User: What surface of this Sphingomonas heme oxygenase does the minibinder cover?

Target: MVVEPRPSETLRARLRAATADDHTRVDELAGRFNLGEHAGYTGFLVAQMRVLPAIEARLMEGPHPPRWEERGRAAALASDLAALGVSSPRPVPILALDTPAERIGAAYVLEGSRLGAAVQSRFVTRSQPEAPRAFLDHGAGQSFWPEFLCWLETQPQETSDLAGMIAGSRATFAAFAHAFET

Starting binder: MKLSEEKKDKFADMIIEVFGAGKSFFRLPEYDKEELVKKLQKRFDLSDEEIEELRQFLEELGLEDSQ

Computed backbone of the complex, before any changes:
């Protein structure tokens, strides 16, 4: 009797399972910001600015998902903060992301946030029609997340590669948690 | 079928009501499309037509079914 092969877990599924507690923590901290009000929305974008440009700069070394030149959101975020009259905040210290696997793990966190940003944009549009939304609207109508996931599954999948991706994802969540907390 | 902007806003509000506006930023990629459909269907008692419209909205956001 031939036993059916077990379905293999995707890298996405393994990353999701390994970082569930980190997600919960960052969600709780992000939940403190009332995006329906100017101060809460501005504070949310300030926290993003303390982390996202530094992470994107580290990701320049690669490996790069498809359409990498189109994925960066730091410029859109800076434009929004300038329109809100906010000067550049001090960055949060982040882990080095020294390996390709760690950088892939960081990219996973950044790219996954696009879906929530699209939902947030609709909410902010109605609650604060005058608010700048270039950051939240970045990549709207594009397939950036599904394309990232397809690309993710083509990456090296040895035990050390997965460990690196988990470490990079956790470091990225921790940076956002720190930014939302302080 | 093309979703009106009003219906897209309705579904976005349902997501925000369940998760909170700030929480939704990181949380959505944790769900497969059908997982989130079931969660919202149960919470909001959606009709069959609304369920299909919700699926379309989530697909346009980039949610996919897991493997």
């Amino acid at each position: 009797m031939v036993v059916e092969p077990r379905p293999s877990e995707t890298l996405r599924a393994r990353l999701r399972a390994a970082t569930a507690d980190d997600h919960t923590r960052v969600d709780e901290l992000a939940g403190r910001f009332n995006l329906g009000e100017h101060a809460g929305y501005t504070g949310f974008l300030v926290a993003q600015m303390r982390v996202l440009p530094a992470i994107e700069a580290r990701l320049m070394e690669g490996p790069h998902p498809p359409r990498w030149e189109e994925r960066g959101r730091a410029a859109a975020l800076a434009s929004d903060l300038a329109a809100l009259g906010v000067s550049s905040p001090r960055p949060v210290p982040i882990l080095a992301l020294d390996t390709p696997a760690e950088r892939i793990g960081a990219a996973y966190v950044l790219e996954g946030s696009r879906l929530g940003a699209a939902v947030q944009s609709r909410f902010v549009t109605r609650s604060q029609p005058e608010a700048p939304r270039a950051f939240l609207d970045h990549g709207a109508g594009q397939s950036f997340w599904p394309e990232f996931l397809c690309w993710l599954e083509t990456q090296p999948q040895e035990t050390s590669d997965l460990a690196g991706m988990i470490a990079g994802s956790r470091a990225t969540f921790a940076a956002f948690a720190h930014a939302f907390e302080t | 079928m093309k979703l009106s902007e009003e219906k897209k806003d309705k579904f976005a509000d349902m997501i925000i009501e369940v998760f909170g506006a700030g929480k939704s930023f990181f949380r959505l990629p944790e769900y497969d499309k059908e997982e989130l459909v079931k969660k919202l269907q149960k919470r909001f008692d959606l009709s069959d037509e609304e369920i299909e419209e919700l699926r379309q909205f989530l697909e346009e956001l980039g949610l996919e079914d897991s493997q």

Reply: A mostly helical surface, with a pocket lined by target F44, Q48, V109, S113, F176 and F180. The binder's helix 2 lies in it, while helix 1 runs past target V119, R122, F123 and R126. Target R12, R16, H23 and D27 border the site. Nothing here is measured in a lab: the structures and the verdict on each edit are computed predictions.

Each mutant is compared with the parent sequence, the best design so far. Edits always refer to the binder.

User: What do K8→L and F25→A do?

Reply: The mutant ranks worse. In helix 1, L8 still rests on target R122, without the like charge. In helix 2, alanine cannot replace the ring's packing against target F44, Q48, S113, A117, Q120 and F135, which is the likelier cost.

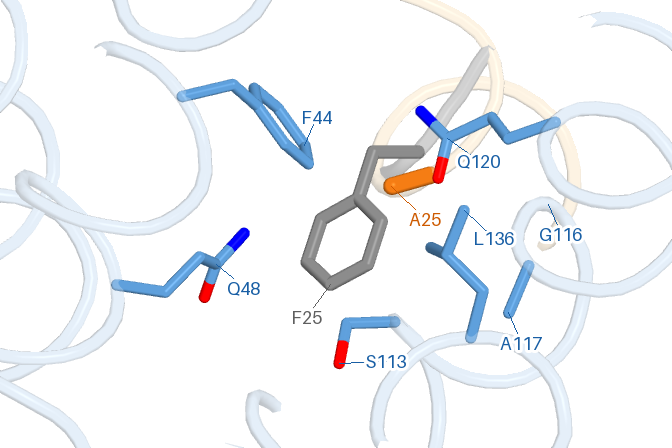
F25→A near target F44, Q48 and Q120, with the old side chain gray, the new one orange and target residues blue. In every panel, a dashed line is a polar contact in that particular model; the description keeps to bonds found in a majority of the models.

User: And L61→D with E64→L?

Reply: This ranks worse. In helix 4, D61 makes a backbone hydrogen bond with target G141, while loop residue 64 trades target P146 for L115. Binder F26 loses some pocket packing and D32 loses its salt bridge to target R12, which may outweigh the new contacts.

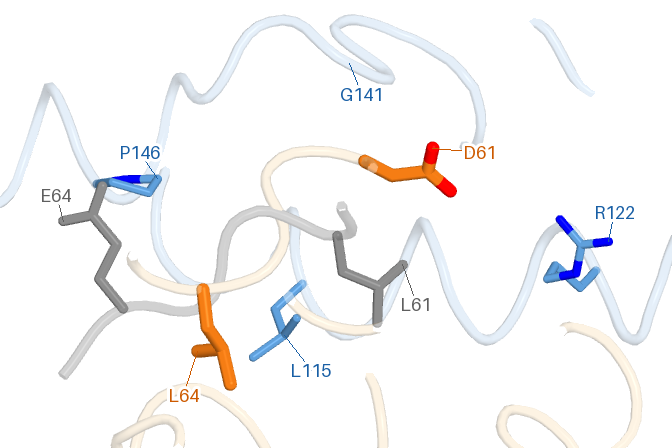
L61→D and E64→L near target L115, G141 and P146, with the old binder laid onto the new pose.

User: What about K23→R and L63→P?

Reply: Together they rank far worse. In helix 2, R23 stays against target D27 but lacks lysine's salt bridge to target E28. Loop residue 63 moves from target L115 to P146, and binder Y31 and D32 let go of target R12. Either edit could be responsible.

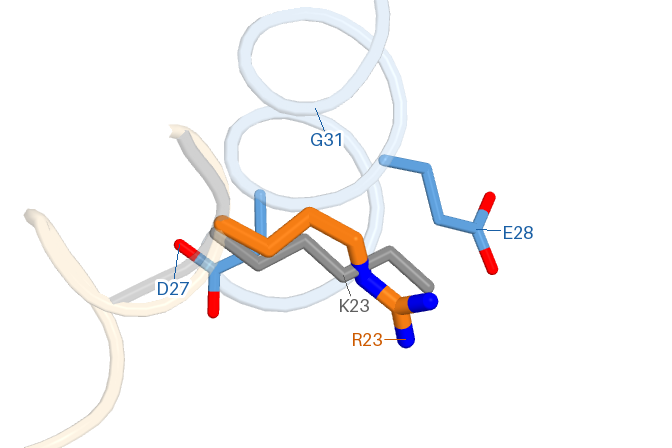
K23→R beside target D27, E28 and G31.

User: Suppose K23→R comes with R27→K?

Reply: That ranks better and becomes the parent sequence. Both residues lean on target D27, yet the earlier salt bridges to target D27 and E28 are gone, so the contacts don't explain the gain. Since R23 is tolerated here, L63→P looks the likelier problem in the previous mutant.

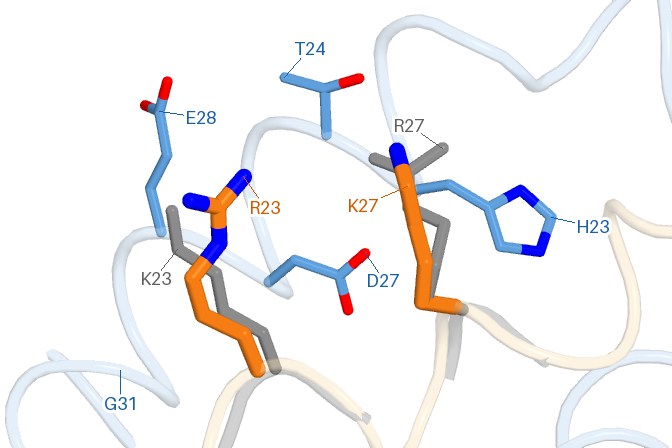
K23→R and R27→K near target H23, D27 and E28.

User: How do D9→L and Y31→N fare?

Reply: They rank far worse, and the binder cannot be placed reliably. In helix 1, D9 forms salt bridges with target R122 and R126, which leucine cannot do. Loop residue Y31 bonds to target R12 through its backbone, so the effect of changing its side chain is less clear.

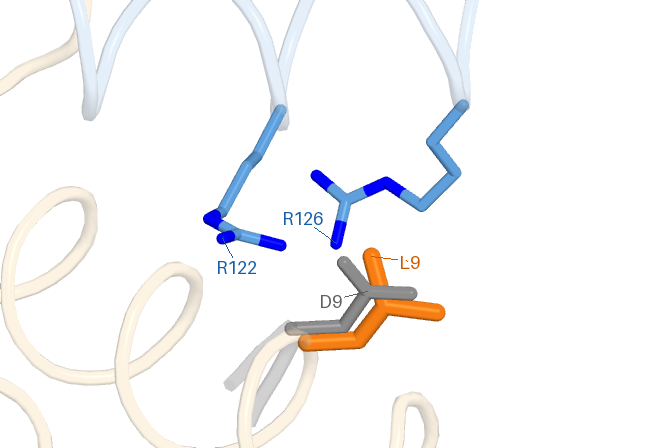
D9→L beside target R122 and R126.

User: What happens with F25→L and L61→W?

Reply: The pair ranks far worse. L25 touches target F44, S113 and F180 but gives up Q48, A117, Q120 and F135. W61 adds packing on target A118 and V119, which leucine only grazes. As with alanine, losing the ring at 25 is a plausible cause.

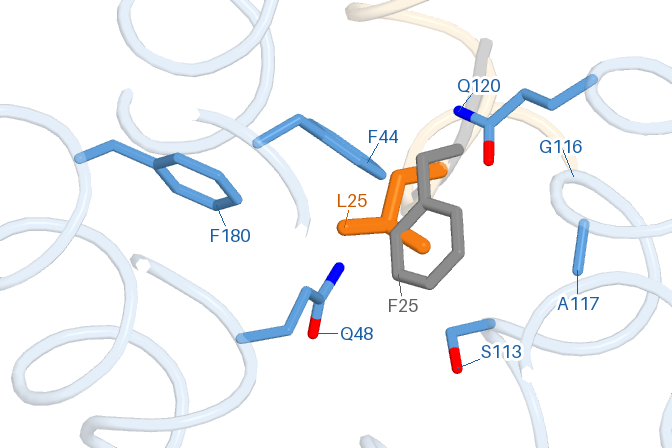
F25→L among target F44, Q48, S113 and F180.

User: And R23→H with D65→E?

Reply: This mutant ranks worse. The shorter, mostly neutral histidine only brushes target D27, where arginine packs against it. Loop position 65 has no lasting target contact either way, so suspicion falls on H23.

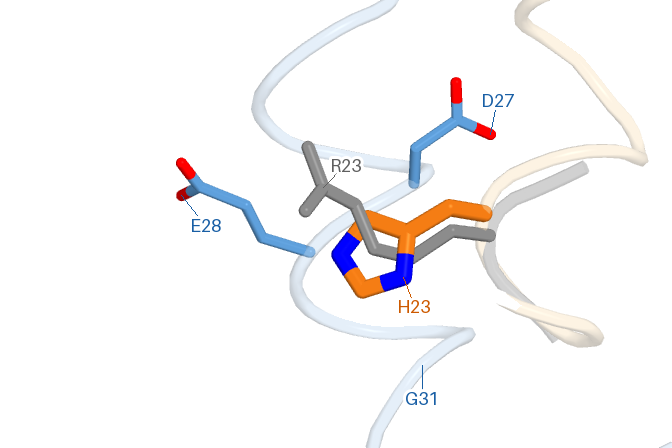
R23→H near target D27, E28 and G31.

User: What comes of I16→W and G22→L?

Reply: The result ranks far worse. In helix 1, W16 keeps target F123 but loses V119. In helix 2, L22 presses on target A30, G31, F33 and L35, which glycine merely skims. Binder A21 loses its packing on target L35 and F123, suggesting that the extra bulk displaces it.

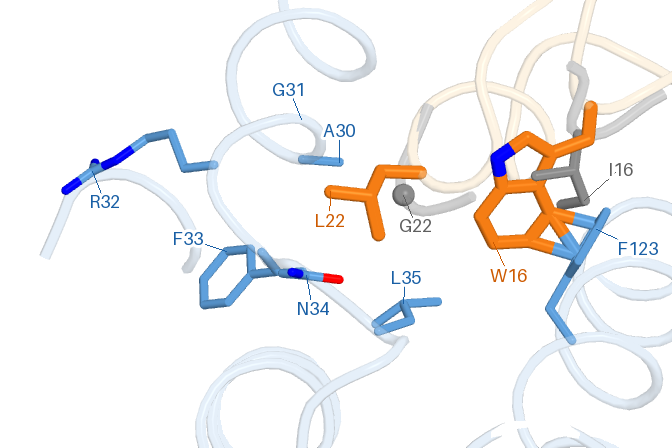
I16→W and G22→L near target A30, G31, F33, L35 and F123.

User: How about F57→P and E64→M?

Reply: These rank far worse, with no dependable placement on the target. F57 hardly reaches target R122, but proline there may break helix 4. The other edit replaces a loop residue that rests on target P146, and could contribute too.

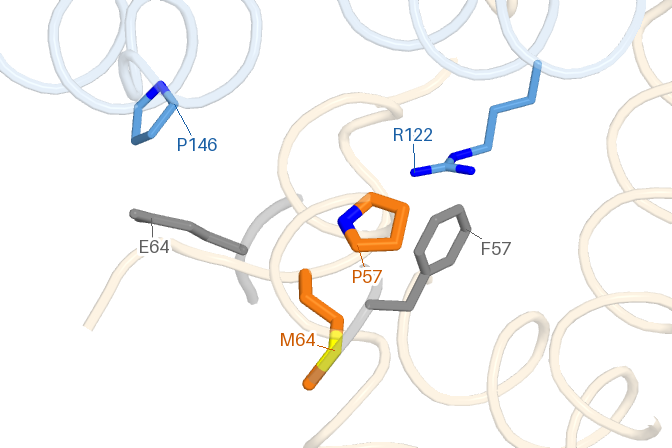
F57→P and E64→M near target R122 and P146, with the mutant laid onto the parent sequence's pose.

User: What do S24→N and K27→R change?

Reply: The ranking is about the same, so the parent sequence stays. In helix 2, N24 hydrogen-bonds to target Q120, which serine just grazes, and R27 extends from target D27 to H23 and T24. Lost packing by binder A21 and F25 may cancel those gains.

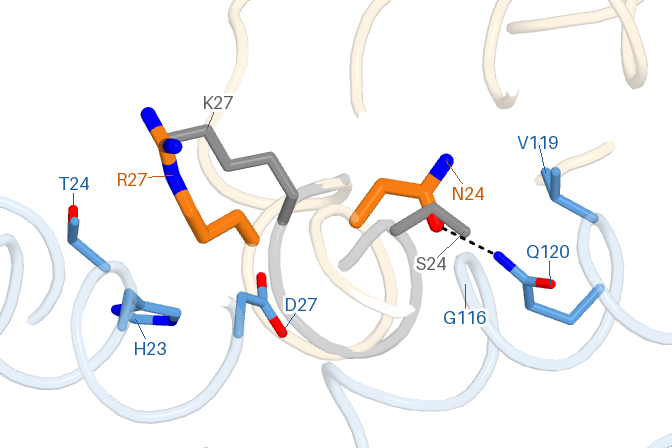
S24→N and K27→R near target H23, T24, D27 and Q120.

User: And G22→P, Y31→R and D32→P?

Reply: The combination ranks far worse. P22 packs on target A30 and G31 but may strain helix 2. In the loop, position 31 loses its backbone bond to target R12, and position 32 its salt bridges to target R12 and R16. These effects cannot be separated.

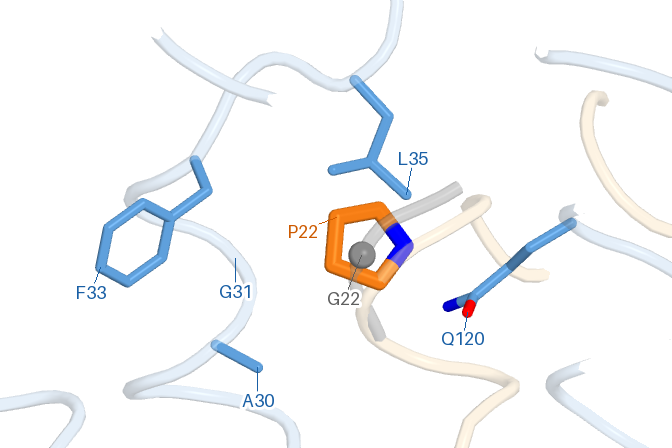
G22→P beside target A30, G31, F33 and L35.

User: What about A21→V and E30→Y?

Reply: This ranks far better and is the new parent sequence. In helix 2, V21 keeps alanine's packing on target L35 and F123 and its backbone bond to target Q120. E30 sits near the like-charged target D27, whereas the neutral Y30 packs on target R16, A20, H23, Y108 and F173 and hydrogen-bonds to T19 and Y108. That favors tyrosine as the explanation, though neither edit appears alone.

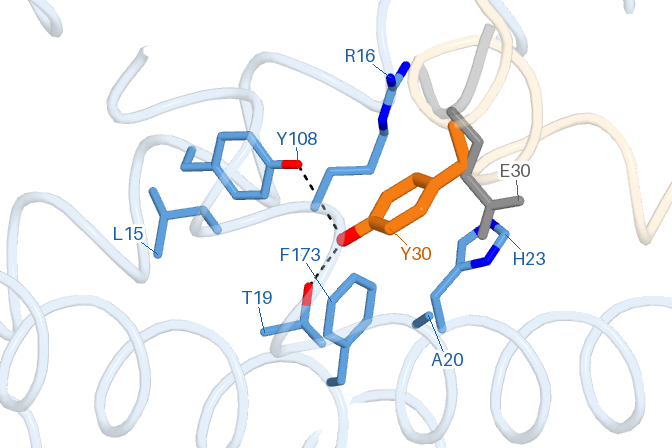
E30→Y among target R16, T19, A20, H23, Y108 and F173.

User: How do F25→Y, P29→M and D32→F do?

Reply: They rank better, and all carry forward into the parent sequence. Y25 keeps the ring's packing while its hydroxyl allows hydrogen bonds to target Q48 and S113. In helix 2, M29 keeps proline's contacts with target R12, G112 and W145 and also reaches H23, Y108 and V109. F32 trades a salt bridge for packing on target R12, A13 and R16. Each could help, even though binder Y30 loses its bonds to target T19 and Y108.

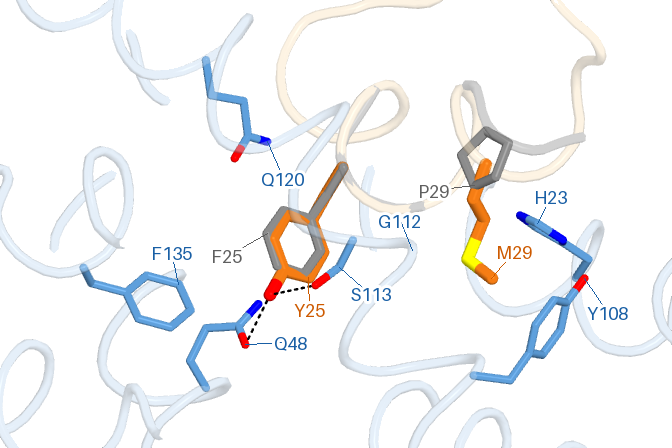
F25→Y and P29→M near target H23, Q48, Y108 and S113.

User: What follows from Y25→N and M29→W?

Reply: The mutant ranks far worse. N25 only skims target G116 and Q120, leaving tyrosine's pocket unfilled. W29 adds target L115 and F173 but loses V109, and binder F26 loses target V109 and F173. Crowding may matter, but the missing ring fits the alanine and leucine results.

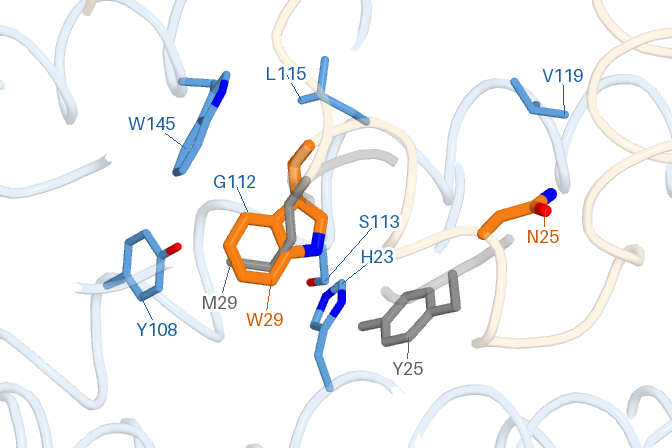
Y25→N and M29→W near target H23, Y108, S113 and W145.

User: And M29→L with F32→Y?

Reply: It ranks about level, leaving the parent sequence unchanged. L29 keeps methionine's contacts except target V109, and Y32 still lies on target R12 and R16, though not A13. Similar side chains seem acceptable at both positions.

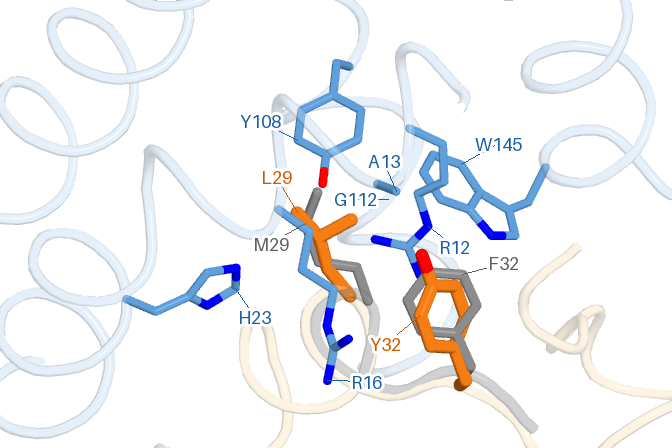
M29→L and F32→Y near target R12, R16, Y108 and W145.

User: What do E35→D, L61→R and G62→R do?

Reply: Together they rank far worse. In helix 3, the shorter D35 loses glutamate's salt bridge to target R16. R61 and the adjoining loop's R62 only brush target P146, and binder E64 loses target R12 and P146. Charge beside the hydrophobic target L115 may also hurt.

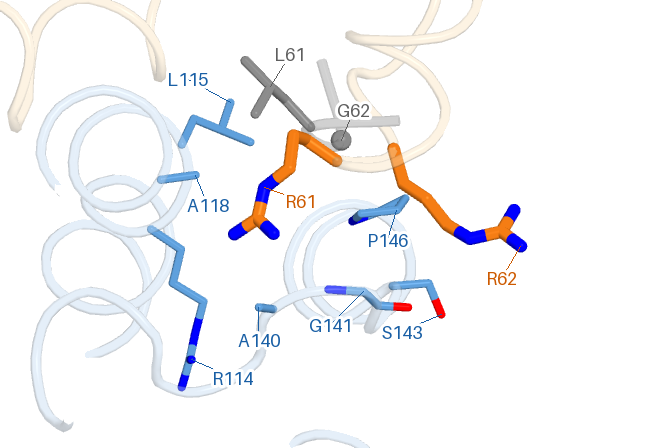
L61→R and G62→R near target R114, L115 and P146.

User: How about K8→E, A12→G and I15→P?

Reply: This ranks far worse, and no reliable binding pose emerges. In the parent sequence, K8 and A12 rest on target R122, and I15 on target V119. Glutamate should suit an arginine neighbor, but glycine and proline may unravel helix 1.

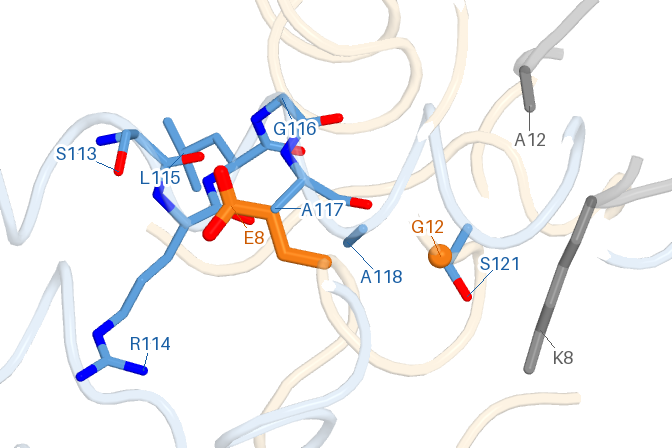
K8→E and A12→G, with target L115, A118 and S121 drawn and the mutant laid onto the parent sequence's pose.

User: And D13→R with Q67→H?

Reply: The ranking barely differs, and the parent sequence stands. In helix 1, R13 replaces a salt bridge to target R126 with a like charge, while the terminal residue 67 only grazes target T10 before and after. That salt bridge appears dispensable.

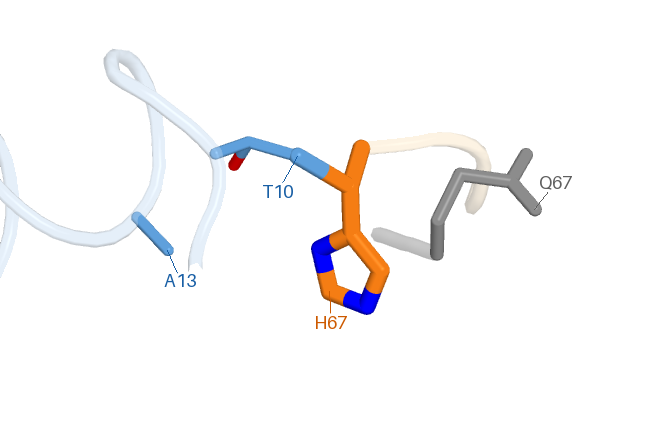
Q67→H near target T10 and A13.

User: Which design is best overall?

Reply: The one carrying A21→V, K23→R, F25→Y, R27→K, P29→M, E30→Y and D32→F. It ranks far better than the start and its predicted interface is confident, though whether it really binds is unknown.

Best design: MKLSEEKKDKFADMIIEVFGVGRSYFKLMYYFKEELVKKLQKRFDLSDEEIEELRQFLEELGLEDSQ

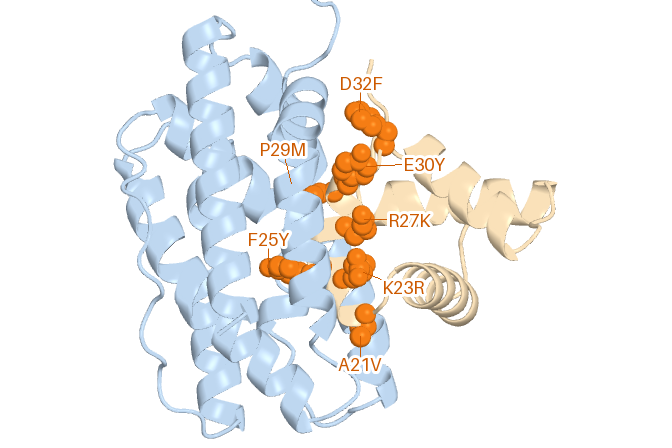
The whole final complex, with the target pale blue, the binder pale orange and side chains that differ from the start as orange spheres.

User: What does this target want from a binder?

Reply: The predictions favor an interface carried by helix 2 and the loop after it. They favor an aromatic ring at binder position 25, where tyrosine can also bond to target Q48 and S113, with F26 beside it against target V109, F176 and F180. Methionine or leucine suits 29, tyrosine suits 30 against target R16 and H23, and phenylalanine or tyrosine suits 32 along target R12 and R16.

Around that core, the best design keeps a small hydrophobic residue at 21, glycine at 22, and basic residues at 23 and 27 by target D27. Binder I15, I16, L28 and L63 cover target L115, V119 and F123, while D9 and E35 pair with target arginines.

The predictions disfavor mutants that remove the ring at 25, add bulk at 22, put charge at 61, or introduce proline into a helix or at 63. Because the edits come in groups, these preferences for single positions remain inferences.